A Nanobody Against a Bacterial GGDEF Domain, Edit by Edit

How does one small protein hold a surface that is greasy in one place and polar in the next? The site studied here joins helices, where alanine, leucine and methionine sit among charged lysines and glutamates, to a loop with a tyrosine and exposed backbone. A binder has to cover the greasy part without leaving the polar groups unsatisfied.

The target is a GGDEF domain-containing protein from Bacteria, and the binder is a nanobody. All structures and all shifts in binding described here are computed, not measured. Residues are numbered sequentially along each chain, not by an antibody scheme.

Target sequence: MALSRFPAYLTLMRRGEDPQCAYTCDQEPVALPETLRPSQRDRLSGVATRQALLERLEAIGELAPAASLSFVVVRVEGVALVNRMCGPDQGDEMLKAVAGLITKYTRATDMVGRLSGASFGIILQGAGPTGAAAAAARLSHHLGQLYSEGTRVDARVTVASGRGINADVLPAAATGALDDCG
Starting nanobody, the first template: QVQLQESGGGLVQAGGSLRLSCAASGRTFSIKIMGWFRKAPGKEREFVAAIILRSGSIYYADSVKGRFAFSRDNAKNTVYLQMNSLKPEDTAVYYCVALVLHSLITTDAEDYDYWGQGTQVTVSS

Structure prediction before any mutation:
Amino acid sequence: MALSRFPAYLTLMRRGEDPQCAYTCDQEPVALPETLRPSQRDRLSGVATRQALLERLEAIGELAPAASLSFVVVRVEGVALVNRMCGPDQGDEMLKAVAGLITKYTRATDMVGRLSGASFGIILQGAGPTGAAAAAARLSHHLGQLYSEGTRVDARVTVASGRGINADVLPAAATGALDDCG
Amino acid sequence: QVQLQESGGGLVQAGGSLRLSCAASGRTFSIKIMGWFRKAPGKEREFVAAIILRSGSIYYADSVKGRFAFSRDNAKNTVYLQMNSLKPEDTAVYYCVALVLHSLITTDAEDYDYWGQGTQVTVSS
């Protein structure tokens, strides 16, 4: 399992394009339902709920245990402070913007979900460590240009890589890497 | 689905002023941010100023603060950039931009969904 403090930018990934593999794809994604039901969507951001995201990981682990699999965590810092200083609407705007950018800069076959009040997870099916690190670096680059009330948004990005058989541990590994970022 | 049309560019001497206009048409109800970027020869596109339409909050790049003034006419779906105390370094093609995806200011040109054709501003020394 490979973890990255500063993932390289993904040069193989095309902006805004869904039909082309922007990075090395060594296996086909698992054929799972593409459309989430309303109950599987986070009300604020429109991305998948934590439960829906984790259920998808479990399915990948069962159906494609040998396939390359990576998981990216994006944690937005300062949401609680912004909510106290500027009201909860501003923290919500931060989270909606981050979710929108994550969705914009990932493939349609990637799955984005909200892990917690200030964190998002992204399933990168078929991405090995190098491709996932590049995807995470691209996200970090775009997220680093957001501003809330004149202050740059602090969005931290980590990645954990493995295979489908590792699916159940990748979110915790990526989250733990956030705590180790120095 | 959103079209942006700039006007007001031209040639002006250093220290002079220009006022740029940008009219939005089409699905204007979806626009959350309107703003301006500029591109000088040999440089990347640079954020200049933007307004969050819902709050009316306006943000400027440090290089133009105090010299440029952003304003809006809601009735006409039009924004303006008053450029005063112009310097040769302000010479660029100025692009009106619109963002529909979210409501946070971003200096990343790639995040803006709609772009006008651009209007040339030339500041002679």

1. Q: In the binder's CDR3, His102 packs against the target's Ala97 and Leu101, while Ser103 makes only slight contact with Glu93. What do the edits His102 to Leu and Ser103 to Ile do together? A: Predicted affinity falls sharply, and the template stays. The mutant gets no reliable modelled pose, so its new contacts are unknown. Leucine should tolerate greasy neighbours, so greasiness alone does not explain the loss.

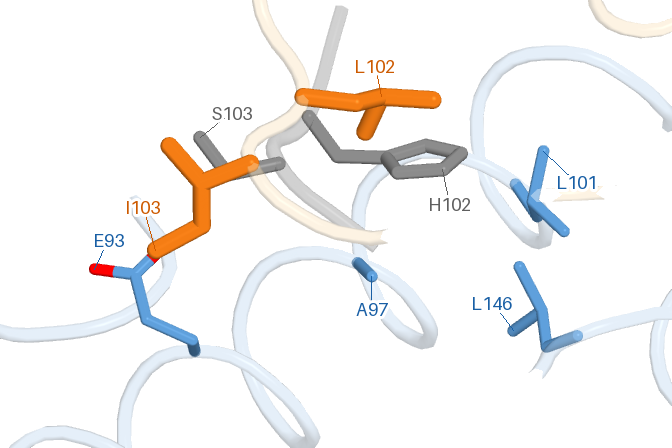
His102 to Leu and Ser103 to Ile near target residues Glu93, Ala97, Leu101 and Leu146, with the old side chains gray, the new ones orange and the target's blue, the mutant laid onto the earlier pose. Here and below, any dashes link polar atoms that lie close in one sampled model; some don't hold up in repeat predictions, and the text doesn't count them.

2. Q: Binder Asp108 hydrogen-bonds to the target's His142 and packs on Gln145. What follows from Asp108 to His? A: Predicted binding is greatly reduced, so the template is kept. No trustworthy placement of the mutant emerges. A likely reason is that a bulky ring replaces a small acid that fits beside His142.

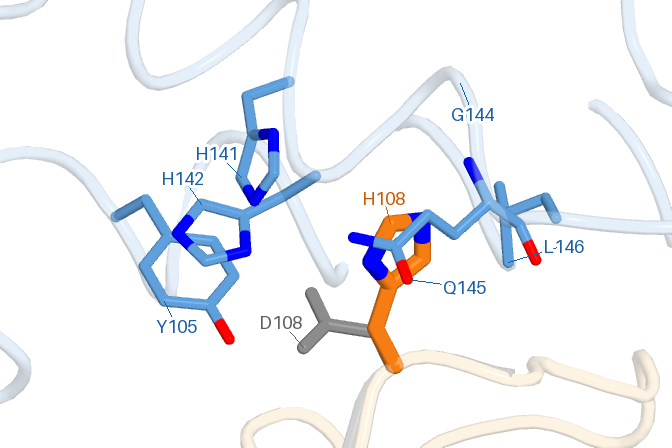
Asp108 to His near target residues Tyr105, His142 and Gln145, laid onto the earlier pose.

3. Q: His102 still covers the target's Ala97 and Leu101, and the backbone of binder Glu110 hydrogen-bonds to Lys104. How does the template take His102 to Asp with Glu110 to Phe? A: Badly: predicted affinity drops a long way, and the mutant is set aside. Its interface cannot be modelled with confidence. Asp102 would put a charge against greasy residues, a plausible cost, but the two edits cannot be separated.

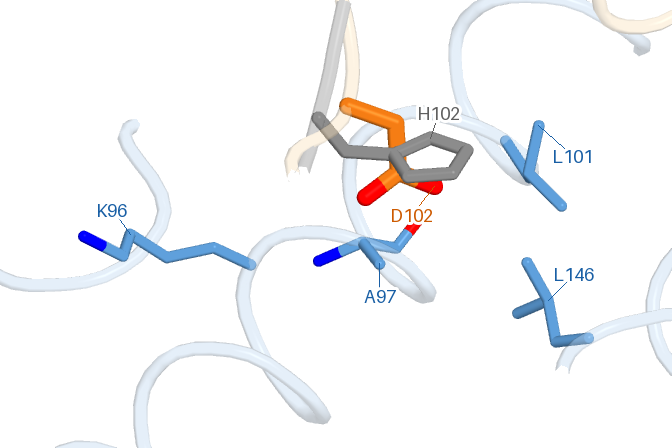
His102 to Asp near target residues Lys96, Ala97, Leu101 and Leu146, laid onto the earlier pose.

4. Q: Phe29, in CDR1, has no lasting contact with the target. Does Phe29 to Ser matter? A: It does, as predicted affinity rises and the mutant becomes the template. Ser29 does not touch the target either, so the contacts leave the gain unexplained.

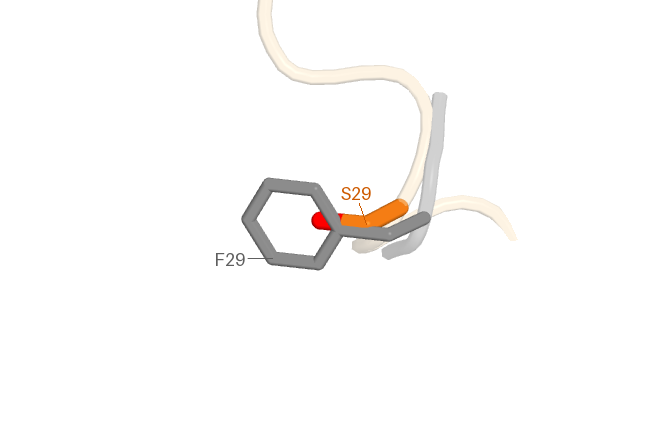
Phe29 to Ser in CDR1, with no target residue close enough to be drawn.

5. Q: Binder Leu101 packs on the target's Gly100, Leu101 and Lys104. Asp108 holds His142 and Gln145. Asp111 packs on the target's Leu101, bonds to Lys104 through its backbone and hydrogen-bonds to Tyr105. What if they become Glu, His and Tyr? A: Predicted binding is far weaker, and the template stands. The model gives no dependable pose. Glu101 would bring charge to a largely greasy contact, which may contribute, though three edits share the result.

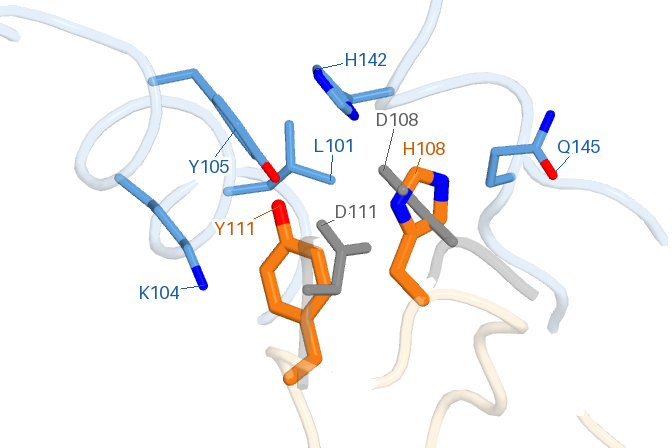
Asp111 to Tyr and Asp108 to His near target residues Leu101, Lys104, Tyr105, His142 and Gln145.

6. Q: Binder Thr107 pairs backbone to backbone with the target's Gln145 and packs on Tyr147, while Leu101 and Asp111 keep the roles just described. Can the template accept Leu101 to Ile, Thr107 to Val and Asp111 to Ala? A: Not according to the prediction, which shows a large fall in affinity; the template is unchanged. The mutant's contacts cannot be read with confidence. Ala111 has no side-chain group to hydrogen-bond with Tyr105, one possible cause among three edits.

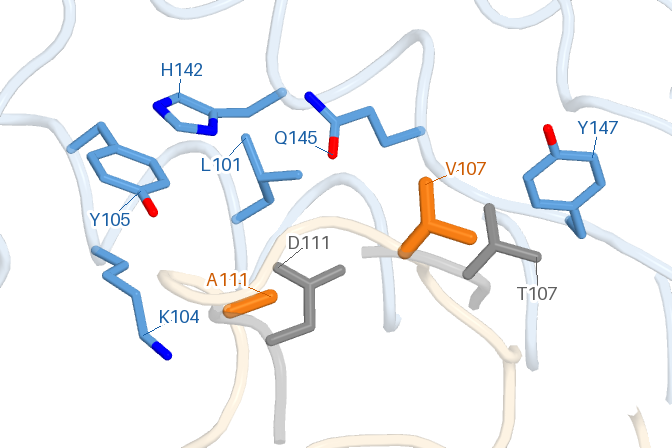
Asp111 to Ala and Thr107 to Val near target residues Leu101, Lys104, Tyr105, His142, Gln145 and Tyr147.

7. Q: Ile52 in CDR2 and Val100 in CDR3 make no steady contact with the target, whereas Asp108 bonds to His142 and packs on Gln145. What do Ile52 to Val, Val100 to Lys and Asp108 to Ser bring? A: Predicted affinity rises, and this mutant is the new template. Ser108 keeps both of Asp108's contacts, while Val52 and Lys100 still touch nothing steadily. Elsewhere, the binder's Ser57 and Thr107 gain hydrogen bonds to Glu149 and Gln145, and Tyr59 now packs on Tyr147. His102 loses its packing on the target's Leu101, and Thr106 its bond to the backbone of Gln145. Serine is evidently polar and small enough for this spot, but the gain belongs to the set.

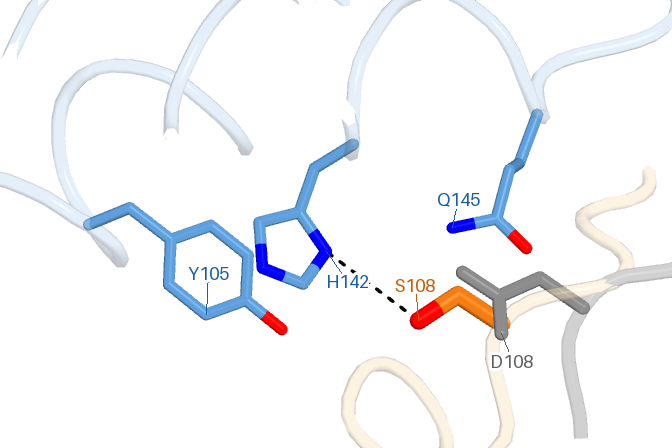
Asp108 to Ser near target residues Tyr105, His142 and Gln145.

8. Q: Ser57 now hydrogen-bonds to the target's Glu149, binder Leu101 packs on Gly100 and Lys104, and Ile105 pairs its backbone with that of Tyr147. What happens with Ser57 to Arg, Leu101 to Met and Ile105 to Tyr? A: Predicted binding is much reduced, leaving the template in place. No pose is secure enough to interpret. Arg57 should suit Glu149 by charge, so the contacts do not show which edit does the harm.

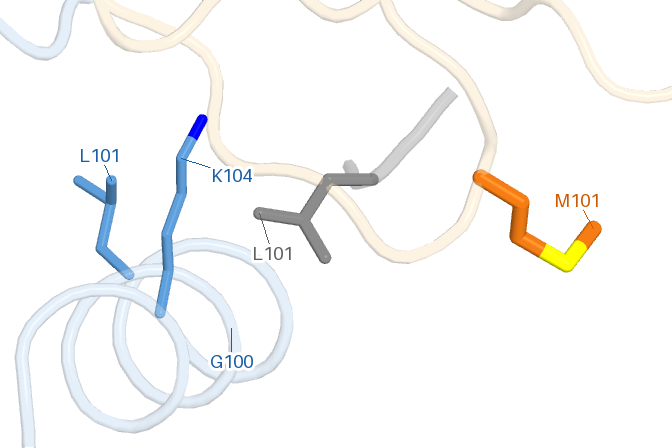
Leu101 to Met near target residues Gly100, Leu101 and Lys104, laid onto the earlier pose.

9. Q: Binder Leu101 covers Gly100 and Lys104. Thr107 holds Gln145 through both backbone and side chain, and packs on Tyr147. What do Leu101 to Tyr and Thr107 to Val change? A: Predicted affinity falls heavily, and the template remains. Tyr101 finds no steady contact. Val107 keeps the backbone pairing and packs on Gln145 and Tyr147, but its side chain cannot hydrogen-bond. Ser103 gains contact with Glu93, yet Ser108 loses His142 and binder Lys32 comes near Lys96, like charge to like. The lost contacts probably outweigh the gain.

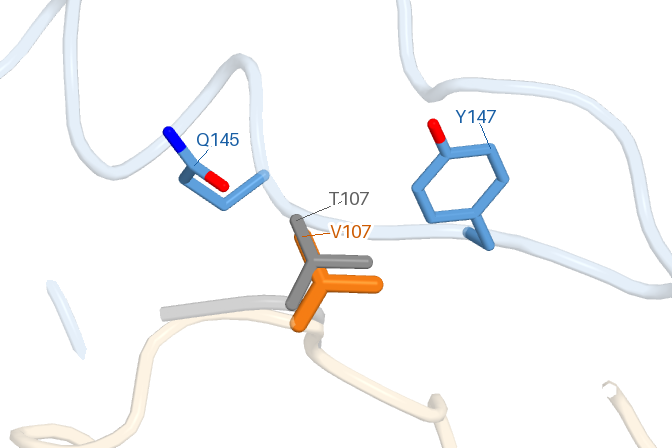
Thr107 to Val near target residues Gln145 and Tyr147.

10. Q: Ser57 and Ser103 hydrogen-bond to the target's Glu149 and Glu93. Glu110 bonds to Lys104 through its backbone, and also hydrogen-bonds to and packs on His142. What is the effect of Ser57 to Gly, Ser103 to Asp and Glu110 to Tyr? A: A large drop in predicted affinity, with no change of template. Gly57 loses its contact, and Tyr110 keeps only the backbone bond to Lys104. Asp103 packs on Glu93 and bonds to it through its backbone, but sets two negative charges close together. That repulsion may be part of the cost, as may Lys32 lying near Lys96.

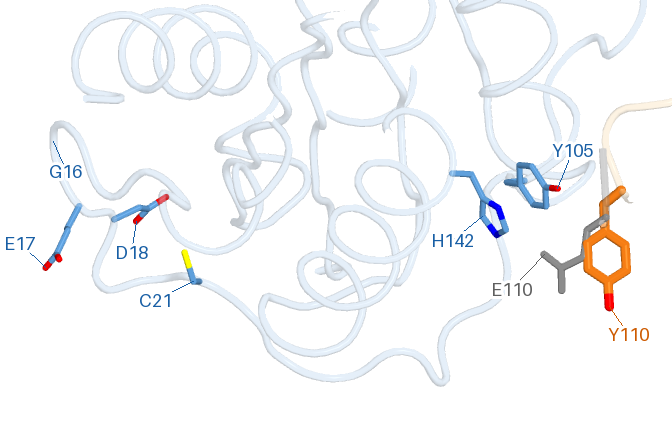
Glu110 to Tyr near target residues Glu17, Tyr105 and His142.

11. Q: Ile33 in CDR1 makes no steady contact, and Ile105 pairs backbone to backbone with the target's Tyr147. What do Ile33 to Thr and Ile105 to Val do? A: Predicted binding is improved, and the mutant becomes the template. Val105 keeps the pairing, and Thr33 still has no steady contact. Binder Leu101 now also packs on the target's Leu101, and His102 on Leu146. This extra greasy contact may help, but neither edit can claim it alone.

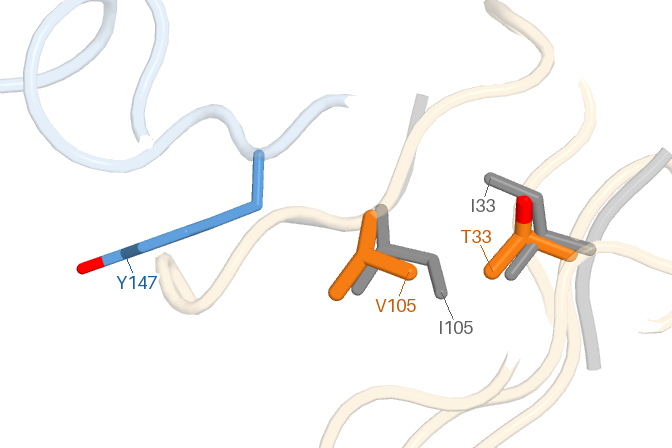
Ile105 to Val and Ile33 to Thr, with target residue Tyr147.

12. Q: Tyr59 in CDR2 packs on the target's Tyr147 and Gly150. Does a larger ring, Tyr59 to Trp, do better? A: Predicted affinity falls, and the template is retained. Trp59 packs on the same two residues, so the contacts do not account for the loss.

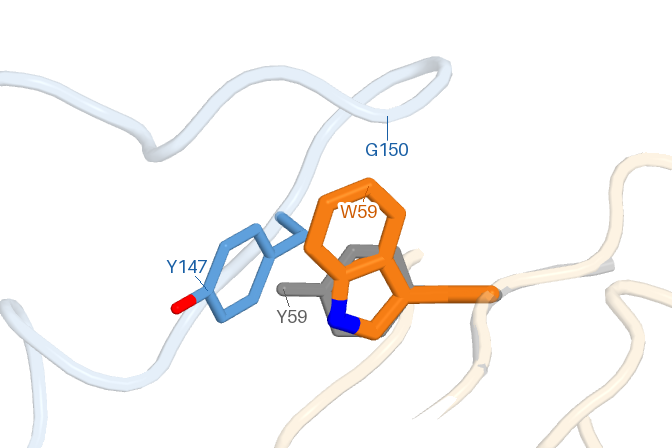
Tyr59 to Trp near target residues Tyr147 and Gly150.

13. Q: Thr107 has its backbone pairing and side-chain hydrogen bond with Gln145, plus packing on Tyr147. What does Thr107 to Arg do by itself? A: Predicted binding is reduced, so the template carries on. Arg107 keeps the pairing and the packing but not the side-chain bond to Gln145, whose loss is the likely reason.

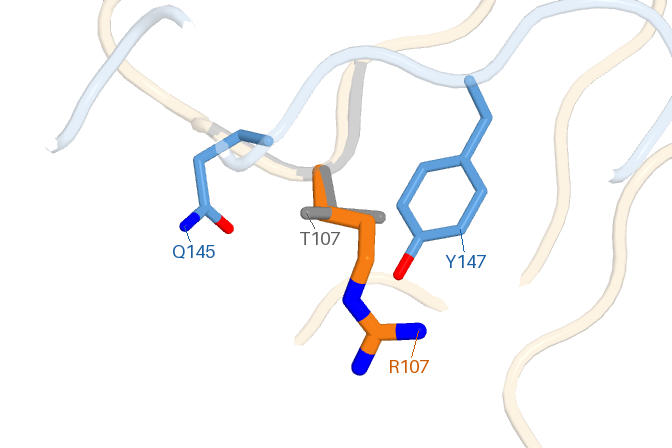
Thr107 to Arg near target residues Gln145 and Tyr147.

14. Q: His102 packs on the target's Ala97 and Leu146, and Ser108 bonds to His142 and packs on Gln145. What if His102 becomes Asn while Ser108 returns to Asp? A: Predicted affinity is far lower, and the mutant is dropped. Its pose is too uncertain to read. Asn102 is more polar and lacks a ring to cover greasy neighbours, a possible cause, though Asp108 may share it.

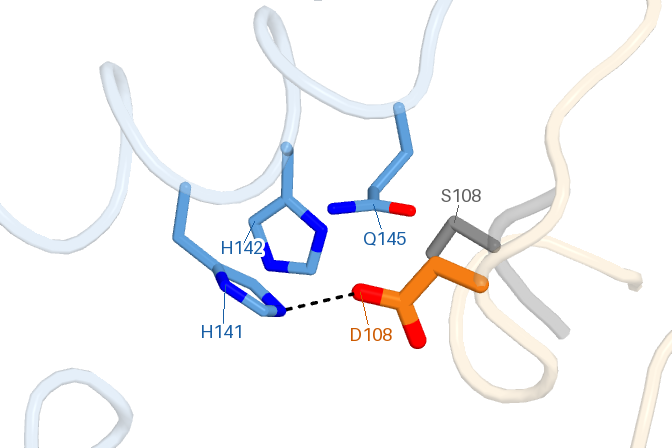
Ser108 to Asp near target residues His142 and Gln145.

15. Q: Binder Leu101 packs on the target's Gly100 and Leu101, and Leu104 on Glu93, Met94, Ala97, Tyr147 and Ser148. Can Leu101 to Ile and Leu104 to Tyr replace them? A: The prediction says no, with a steep fall in affinity; the template holds. No confident arrangement is found. Tyr104 is bulkier and more polar than leucine and may not fit, but the edits are not tested apart.

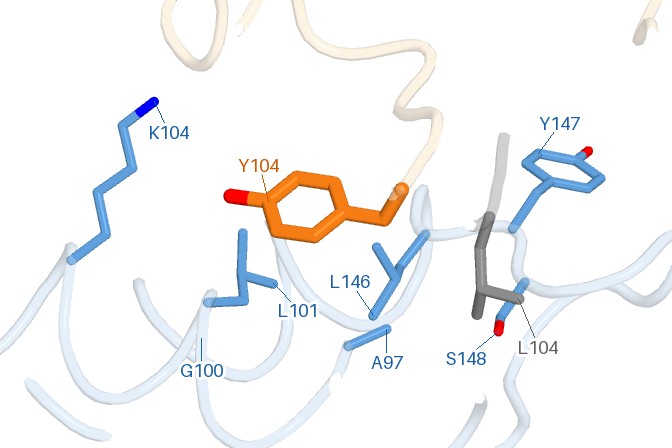
Leu104 to Tyr near target residues Ala97, Leu101, Leu146, Tyr147 and Ser148.

16. Q: Arg54 in CDR2 lies at the edge of Asp89 and Glu93, binder Leu101 covers Gly100 and Leu101, and Val105 pairs its backbone with Tyr147. What do Arg54 to His, Leu101 to Glu and Val105 to Tyr give? A: Much weaker predicted binding, and the same template. Tyr105 keeps the pairing and adds packing on Tyr147 and Gly150, but His54 has no steady contact and Glu101 only grazes Lys96. Tyr59 shifts from Tyr147 to Glu149, and His102 loses Leu146, while Ser103 and Leu104 gain contacts with Glu93 and Leu146. Losing the greasy cover of Leu101 is a likely factor.

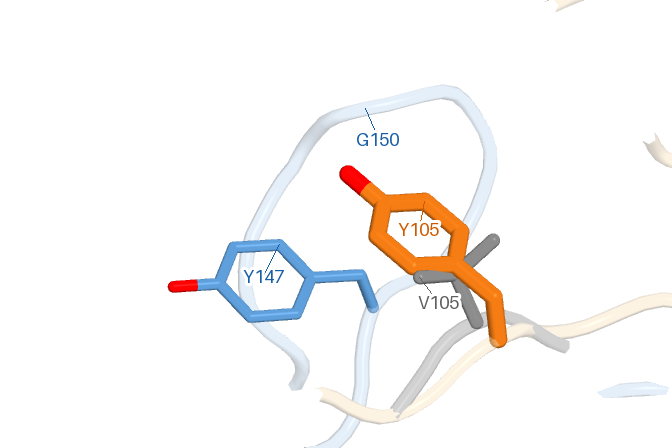
Val105 to Tyr near target residues Tyr147 and Gly150.

17. Q: Ser103 just reaches Glu93, and Val105 still pairs with the backbone of Tyr147. How do Ser103 to Asp and Val105 to Pro fare? A: Predicted affinity collapses, and the template is not replaced. The mutant has no dependable pose. Proline is poorly suited to backbone pairing and Asp103 would face a like charge, so either edit could contribute.

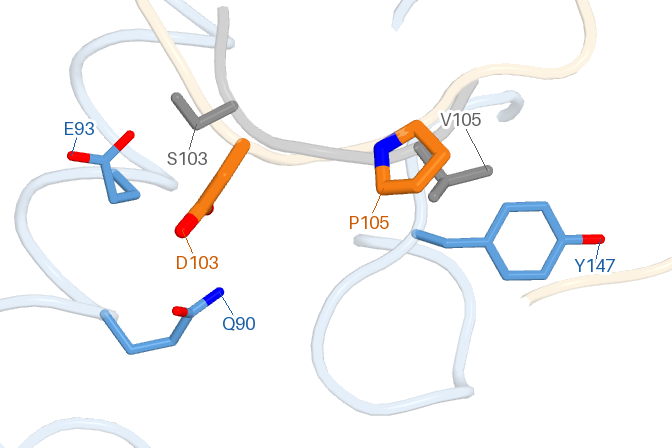
Val105 to Pro and Ser103 to Asp near target residues Gln90, Glu93 and Tyr147.

The template left standing is the best design overall, with predicted affinity far above the start. It carries Phe29 to Ser, Ile33 to Thr, Ile52 to Val, Val100 to Lys, Ile105 to Val and Asp108 to Ser.

Best design: QVQLQESGGGLVQAGGSLRLSCAASGRTSSIKTMGWFRKAPGKEREFVAAIVLRSGSIYYADSVKGRFAFSRDNAKNTVYLQMNSLKPEDTAVYYCVALKLHSLVTTSAEDYDYWGQGTQVTVSS

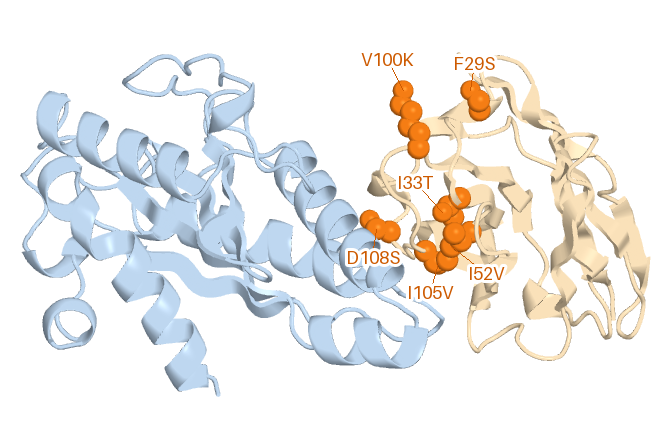
The whole final complex, with the target pale blue, the binder pale orange and the side chains that differ from the start as orange spheres.

What does this target want from a binder? The predictions favor a CDR3 with leucine at 101 and 104 against the greasy helix face, and histidine at 102 beside Ala97 and Leu146. Every replacement tried at these positions loses, though always alongside other edits. They favor valine at 105, where the backbone pairs with Tyr147; tyrosine and proline there appear only in losing sets. Threonine suits 107, where its side chain can bond to Gln145, and arginine alone is worse. At 108, a small polar residue such as serine fits His142, while histidine alone fails. Keeping Glu110 and Asp111 is the safer choice, since they reach Lys104, His142 and Tyr105, though their replacements were never tested alone. In CDR2, tyrosine at 59 is preferred to tryptophan. Avoid an acid at 101, and be wary of one at 103, near Glu93. Finally, residues that touch nothing can still matter: Phe29 to Ser helps by itself, for reasons the contacts do not show.